User: The target is an Ig-like domain-containing protein from Microbacterium.

Target sequence: MLRALDPAESPASDAYRVPWHVDRDDPAHPLIVNESPDALTYVRIHVADGDHAPDRESWGRMGPGESRELCLCGCDLDDTTVTITWFRADGELEWAWAFVL

Starting nanobody, numbered sequentially along the chain: QVQLVESGGGLVQAGGSLRLSCAASGRTSLILFTAWFRQAPGKEREFVAAVISGGPTQYADSVKGRFTISRDNAKNTVFLQMNSLKPEDTAVYYCAAGKEQPQYVLESDVDYWGQGTQVTVSS

Co-folded model of the target and the binder:
Amino acid sequence: MLRALDPAESPASDAYRVPWHVDRDDPAHPLIVNESPDALTYVRIHVADGDHAPDRESWGRMGPGESRELCLCGCDLDDTTVTITWFRADGELEWAWAFVL
Amino acid sequence: QVQLVESGGGLVQAGGSLRLSCAASGRTSLILFTAWFRQAPGKEREFVAAVISGGPTQYADSVKGRFTISRDNAKNTVFLQMNSLKPEDTAVYYCAAGKEQPQYVLESDVDYWGQGTQVTVSS
């Protein structure tokens, strides 16, 4: 799921907004922040690094404003894509969102 | 850092076609989407089309069925094929790119801009 819609464009103004902020001050250790007002559950991080098998980390529940550091030490950052998957606290849909560093 | 260079603009009669190219260089692995925006004289810059890694292509309603965006990953180049051009399509067309997957591409999502290429459609 992606960034919020431009409010002037759509009657679907209640579309779900991407809850994540990624702090890239140290790209090998990005800080991932839940900037939404909601708790997110079953948060999992999927790291794809070129031809290497993807790694997964389970982060569980992340409350509003909570942050976690992801260690990408040993990854080729020029060939790394990170995907976050999660559920909303009251939802049955699994959401996915990807970024590069 | 990423650099974007547009080409292919020009003058064309209404009903004609043009193909724009956006060549990316530098750390192109830092691009998760590429998009075209356009700005007509006296108007705000508006979204035209986007190709998103792992996501669907997107088009503004005003260009659906006439414009096609495509990507050649081997050359780090994105194309905008513009068919059935109208005088209303006259604008400076900008290539844009970003590092995070968008649901709908907004100007605020853009991390890198090209310098723009002029398209003029005469009646």

Nothing is measured in a lab: the structures and the effect of every mutation are computer predictions.

What does L to R at position 32, in the binder's CDR1, do?

Model: This mutant underperforms in silico by a wide margin. L32 rests against target A98 and F99, whereas with arginine no reliable complex is predicted. A charge probably suits this nonpolar patch poorly.

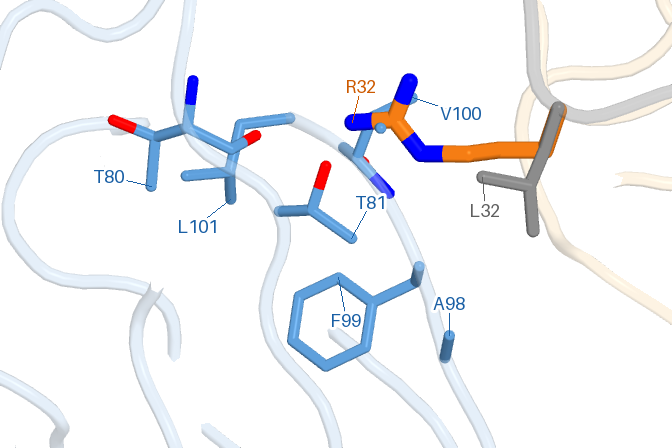
L to R at position 32, overlaid on the parent's pose near target A98 and F99, with the old side chain gray, the new orange and the target blue. Here and below, any dashes link polar atoms that lie close in one sampled model; the text follows the consensus of the predictions, so the two can differ.

User: And L to R at position 30, also in CDR1?

Model: It outperforms the start in silico and becomes the parent sequence. L30 only grazes target V100, but R30 forms a salt bridge with target D78 and contacts target L101, while binder Q101 settles against target A98. Pairing with the acidic loop likely helps.

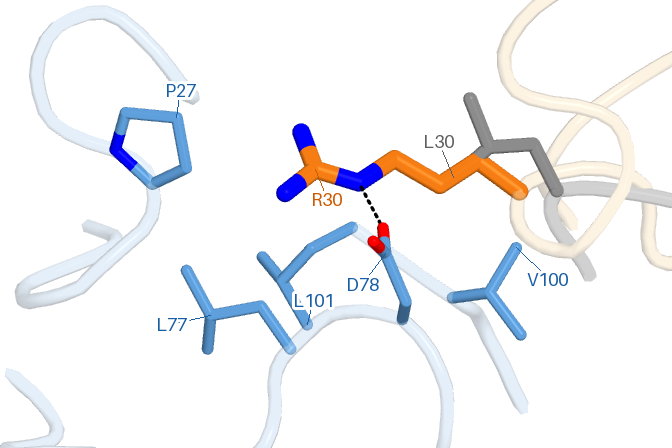
L to R at position 30, with target L77, D78, V100 and L101.

User: What about L to M at position 32?

Model: The mutant strongly outperforms the parent sequence in silico and replaces it. In the parent, L32 touches target A98 and V100; M32 covers target F99 as well. Methionine's flexible, nonpolar chain seems to fit the patch more fully.

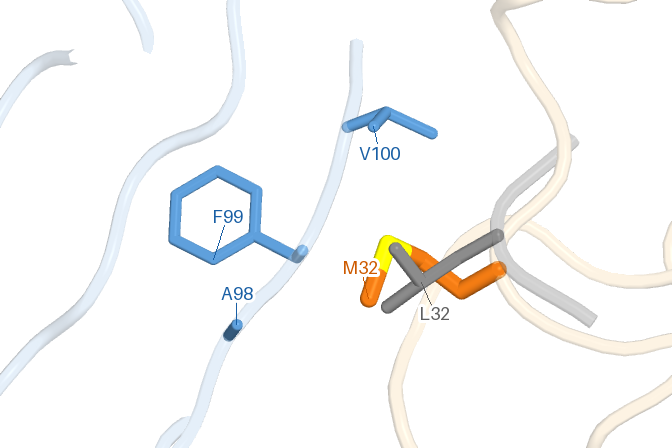
L to M at position 32, with target A98, F99 and V100.

User: How does P to A at position 56, in CDR2, fare?

Model: It performs about the same in silico, so P56 stays. Neither residue has a lasting contact with the target.

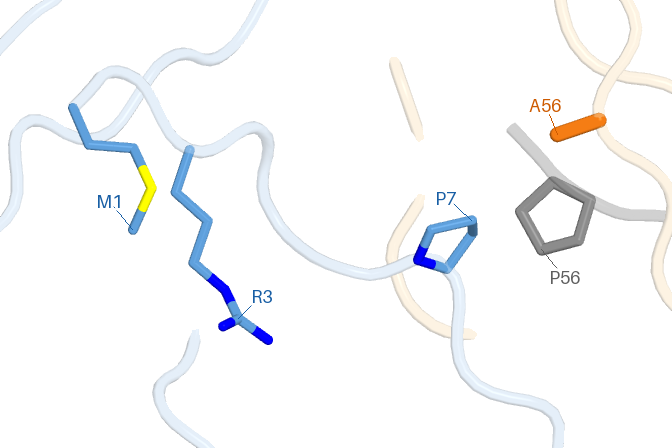
P to A at position 56, with target M1, R3 and P7.

User: Suppose R to W at position 27, in CDR1, comes with E to D at position 100, in CDR3.

Model: The pair makes little difference in silico and is not kept. W27 gives up the salt bridge from R27 to target D78. D100 retains the bridge to target R24 and contact with W97, but loses F99, and binder R30 leaves target L77. New contacts may compensate: binder P56 with target P7, binder Q103 with the target D6 backbone, and binder Y104 with target A8.

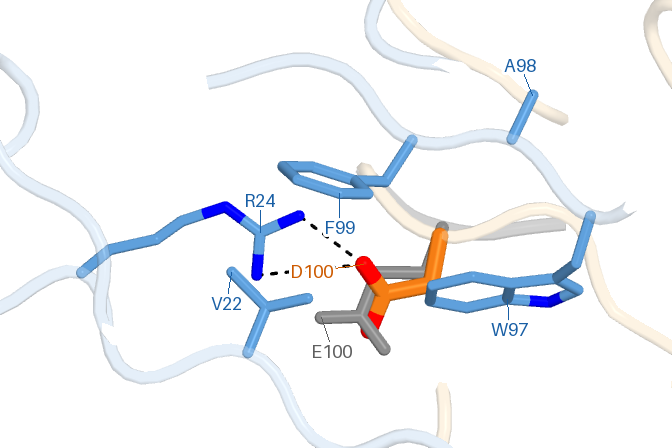
E to D at position 100, with target R24, W97 and F99.

User: What happens with Y to W at position 104, in CDR3?

Model: In silico it is level with the parent sequence, which stays. Y104 has no consistent target contact, while W104 reaches target S10 and P11 to no evident benefit.

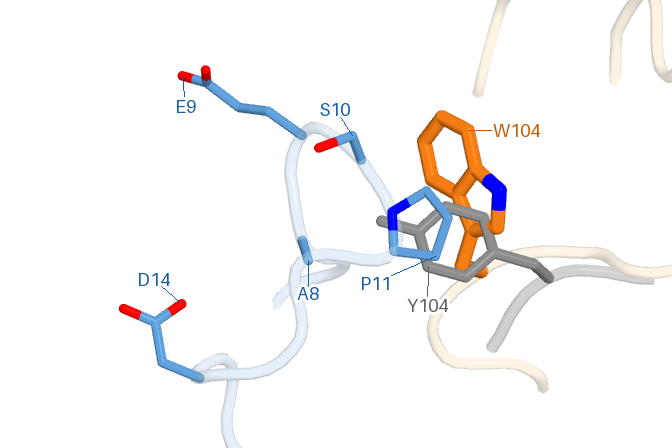
Y to W at position 104, with target S10 and P11.

User: And Q to Y at position 103, next door?

Model: That mutant underperforms in silico. Q103 hydrogen-bonds to the backbone of target Y16, whereas tyrosine lies against target L2 instead. The ring apparently cannot replace the amide's bond.

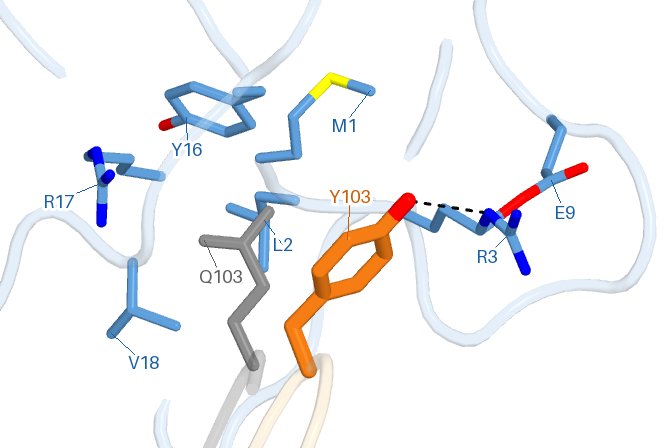
Q to Y at position 103, with target L2, Y16 and R17.

User: What about P to G at position 102 with Y to F at position 104?

Model: Together they underperform badly in silico. The faint contact between P102 and target L2 disappears, F104 meets target R3 where tyrosine had no partner, and binder R30 loses target L77. Glycine may loosen CDR3, but the mutations' effects cannot be separated.

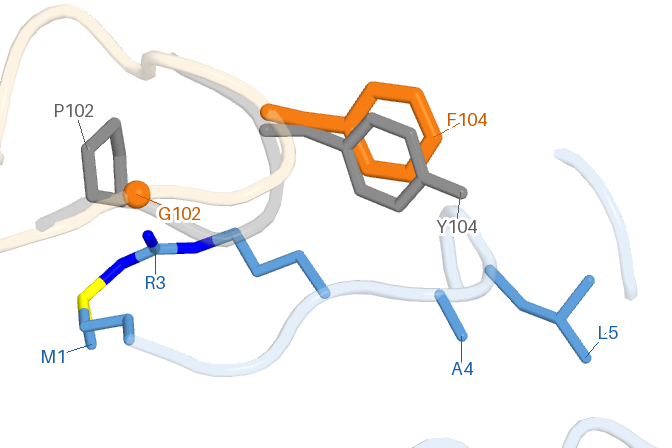
P to G at position 102 and Y to F at position 104, with the old binder overlaid on the new pose near target M1, R3, A4 and L5.

User: How about Q to H at position 101, in CDR3?

Model: It heavily underperforms the parent sequence in silico. Histidine preserves the main-chain hydrogen bonds to target W97 and A98, but loses glutamine's additional bond to the A98 backbone and its snug fit against that residue. Binder R30 also leaves target L77. A rigid ring seems a poor substitute along this strand.

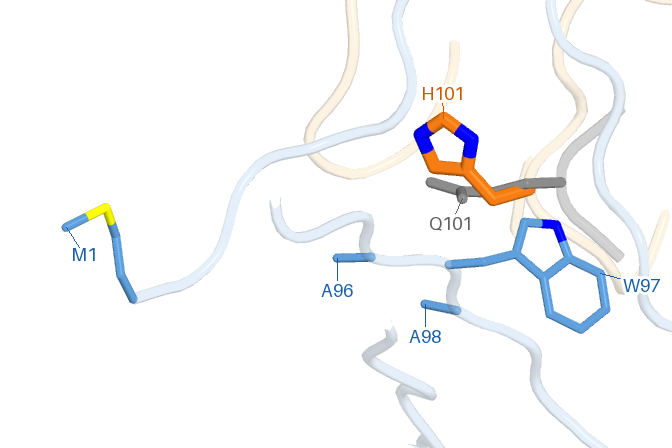
Q to H at position 101, with target A96, W97 and A98.

User: What does M to A at position 32 do?

Model: The mutant underperforms sharply in silico. M32 spans target A98, F99 and V100, while alanine yields no dependable docking arrangement. It is presumably too short to cover the patch.

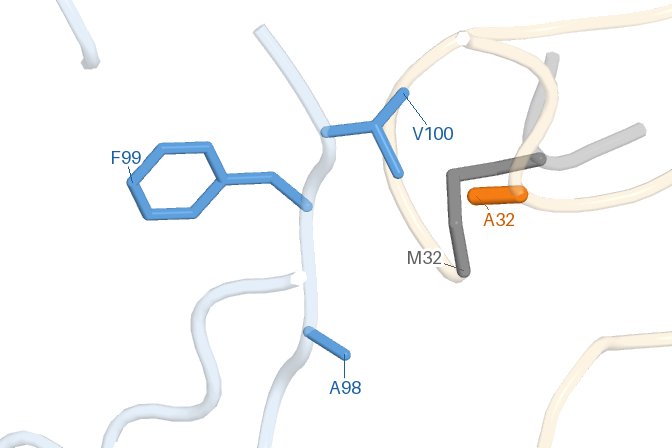
M to A at position 32, with target A98, F99 and V100.

User: And P to I at position 102?

Model: In silico, this mutant underperforms by a long way. P102 merely brushes target L2 and isoleucine has no stable contact, yet binder R30 loses target L77 and binder Q103 loses its bond to target Y16. Proline may matter for shaping the loop, which would also fit the glycine-containing mutant.

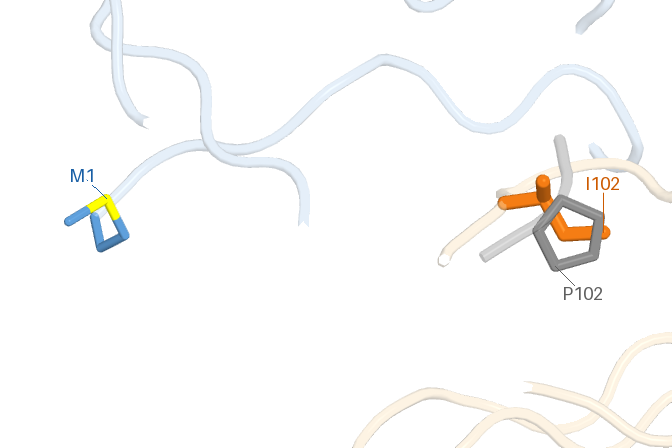
P to I at position 102, with target M1.

User: What about G to R at position 55, in CDR2, with Y to A at position 104?

Model: This mutant outperforms the parent sequence in silico, and both mutations are carried forward. Where glycine had no lasting contact, R55 lies against target A4 and hydrogen-bonds to the target A96 backbone. A104 just skims target S10, where tyrosine had no regular partner. Arginine's reach is a plausible explanation, but neither mutation is tested alone.

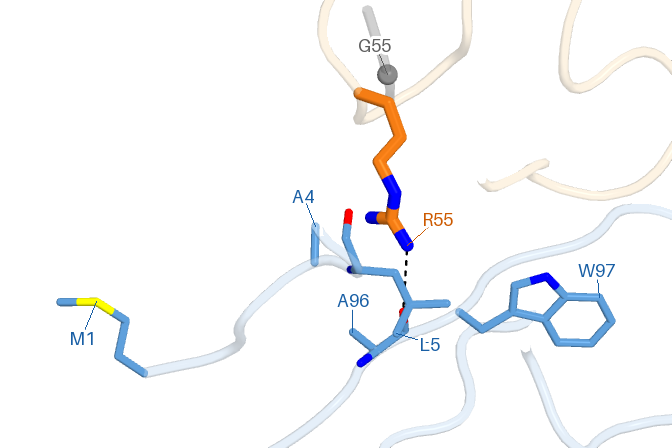
G to R at position 55, with target A4, A96 and W97.

User: How does L to V at position 106, in CDR3, compare?

Model: It roughly matches the parent sequence in silico, and L106 stays. Neither side chain consistently engages the target.

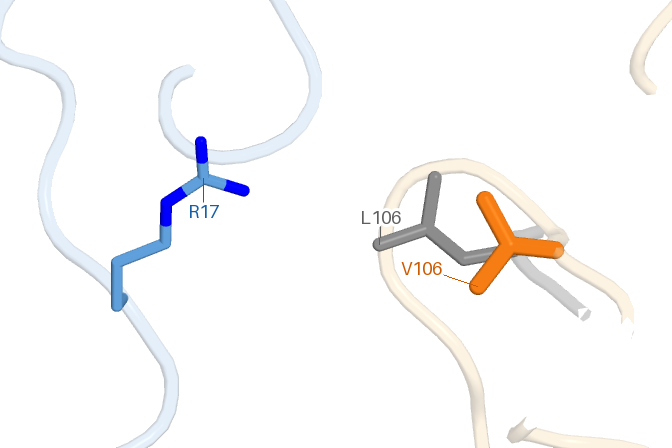
L to V at position 106, with target R17.

User: And Q to M at position 103?

Model: It underperforms in silico. Q103 bonds to the target Y16 backbone and, in this parent, also touches target R17. Methionine instead contacts target L5, D6, P7 and V18. As with tyrosine, new packing does not seem to repay the lost hydrogen bond.

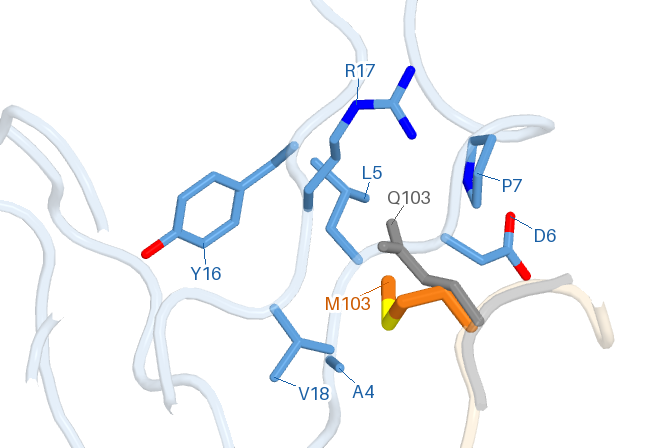
Q to M at position 103, with target L5, P7, Y16, R17 and V18.

User: What if E to Y at position 100 is combined with Q to P at position 103?

Model: The combination underperforms severely in silico, with no trustworthy complex predicted. Tyrosine lacks the charge that pairs E100 with target R24, and proline lacks the amide that links Q103 to target Y16. Either or both could be responsible.

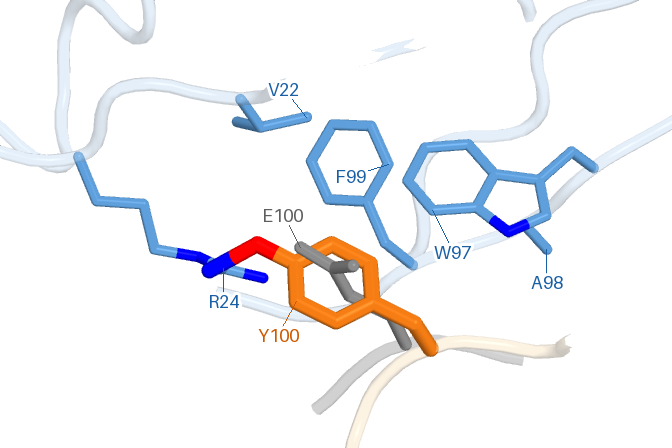
E to Y at position 100, with target R24, W97 and F99.

User: What about E to D at position 100 alone?

Model: Alone, it underperforms in silico. Aspartate keeps the salt bridge to target R24 and contact with W97 but no longer reaches F99, and binder R27 stops nestling against target D78. Length appears to matter alongside charge. The earlier neutral result involved a different parent and an accompanying mutation, which may have masked the cost.

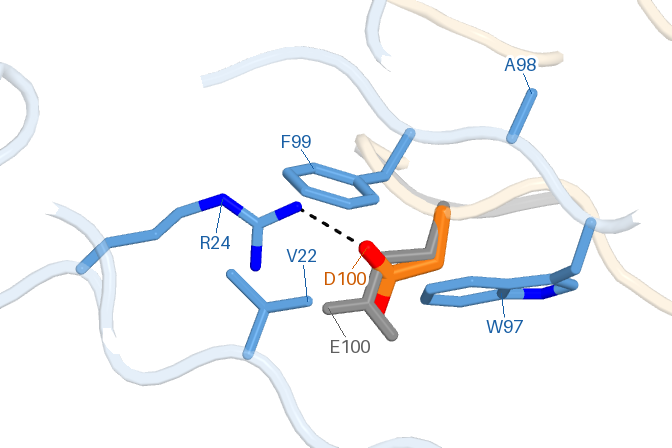
E to D at position 100, with target V22, R24, W97 and F99.

User: How do R to I at position 55 and K to Y at position 99, in CDR3, fare together?

Model: They greatly underperform in silico. I55 trades arginine's contacts with target A4 and A96 for target R3. Y99 removes a positive charge near target R24 and keeps the main-chain bond to target V100, but loses lysine's packing with target V100 and L101 and its bond to the latter's backbone. CDR1 shifts too: R27 and R30 lose packing with target D78 and L77 respectively, while S29 gains target D78 and R30 gains target L101. The losses seem to dominate, though neither mutation can be singled out.

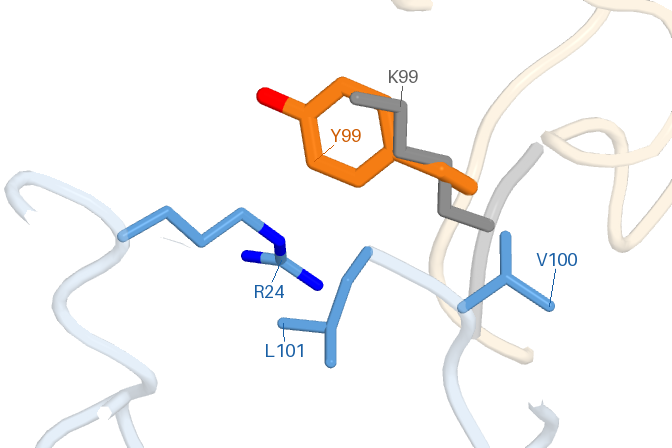
K to Y at position 99, with target R24, V100 and L101.

User: And Q to L at position 101?

Model: The mutant underperforms in silico. Leucine retains the main-chain bonds to target W97 and A98 and still sits against A98, but cannot supply glutamine's additional hydrogen bond. The preserved packing may explain why it costs less than histidine did.

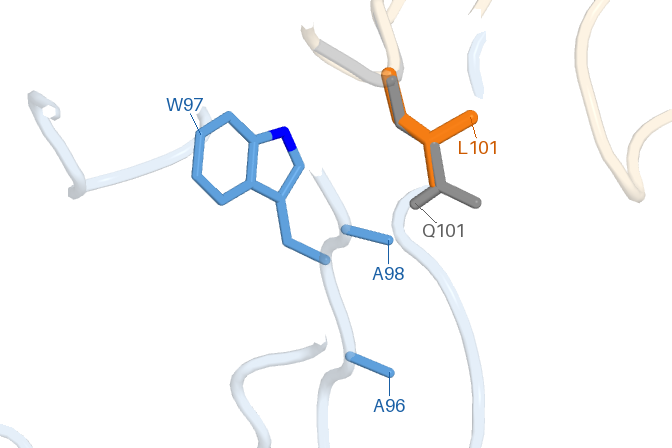
Q to L at position 101, with target A96, W97 and A98.

User: What does M to Q at position 32 do?

Model: It underperforms by a large margin in silico. Glutamine still touches target F99 and V100 but loses A98. Since it is close to methionine in size, its polarity is the likely problem.

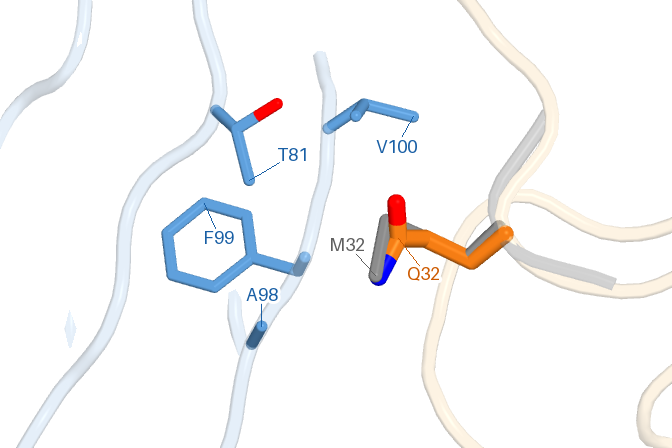
M to Q at position 32, with target A98, F99 and V100.

User: Which design is best overall, and what does this target want from a binder?

Model: The best carries L to R at position 30, L to M at position 32, G to R at position 55 and Y to A at position 104. It far outperforms the start in silico, with a confidently predicted interface.

Its sequence is: QVQLVESGGGLVQAGGSLRLSCAASGRTSRIMFTAWFRQAPGKEREFVAAVISGRPTQYADSVKGRFTISRDNAKNTVFLQMNSLKPEDTAVYYCAAGKEQPQAVLESDVDYWGQGTQVTVSS

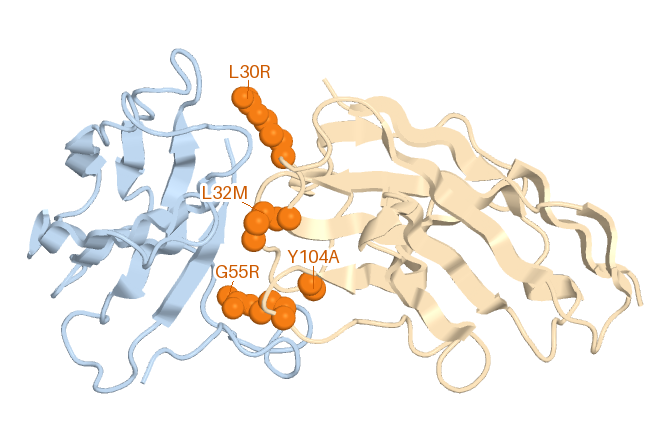
The whole final complex, with the target pale blue, the binder pale orange and side chains that differ from the start as orange spheres.

The predictions favor a binder that follows the target's strand and tail from A96 to L101. Binder position 32 needs a long, nonpolar side chain over target A98, F99 and V100, with methionine the best tried. Arginine at binder position 30 joins R27 and S29 at target D78. In CDR3, the favored arrangement is K99 bonding to the backbone of the target's tail, E100 reaching target R24 and F99, Q101 pairing with the strand, P102 probably shaping the loop, and Q103 bonding to target Y16. Binder R55 adds a bond to target A96, though its own contribution is not isolated.

The predictions disfavor small, polar or charged residues at binder position 32, a shorter acid at 100, losing the proline at 102, and exchanging the glutamines at 101 and 103 for rings or nonpolar chains. The single mutations tried at binder positions 56, 104 and 106 change little.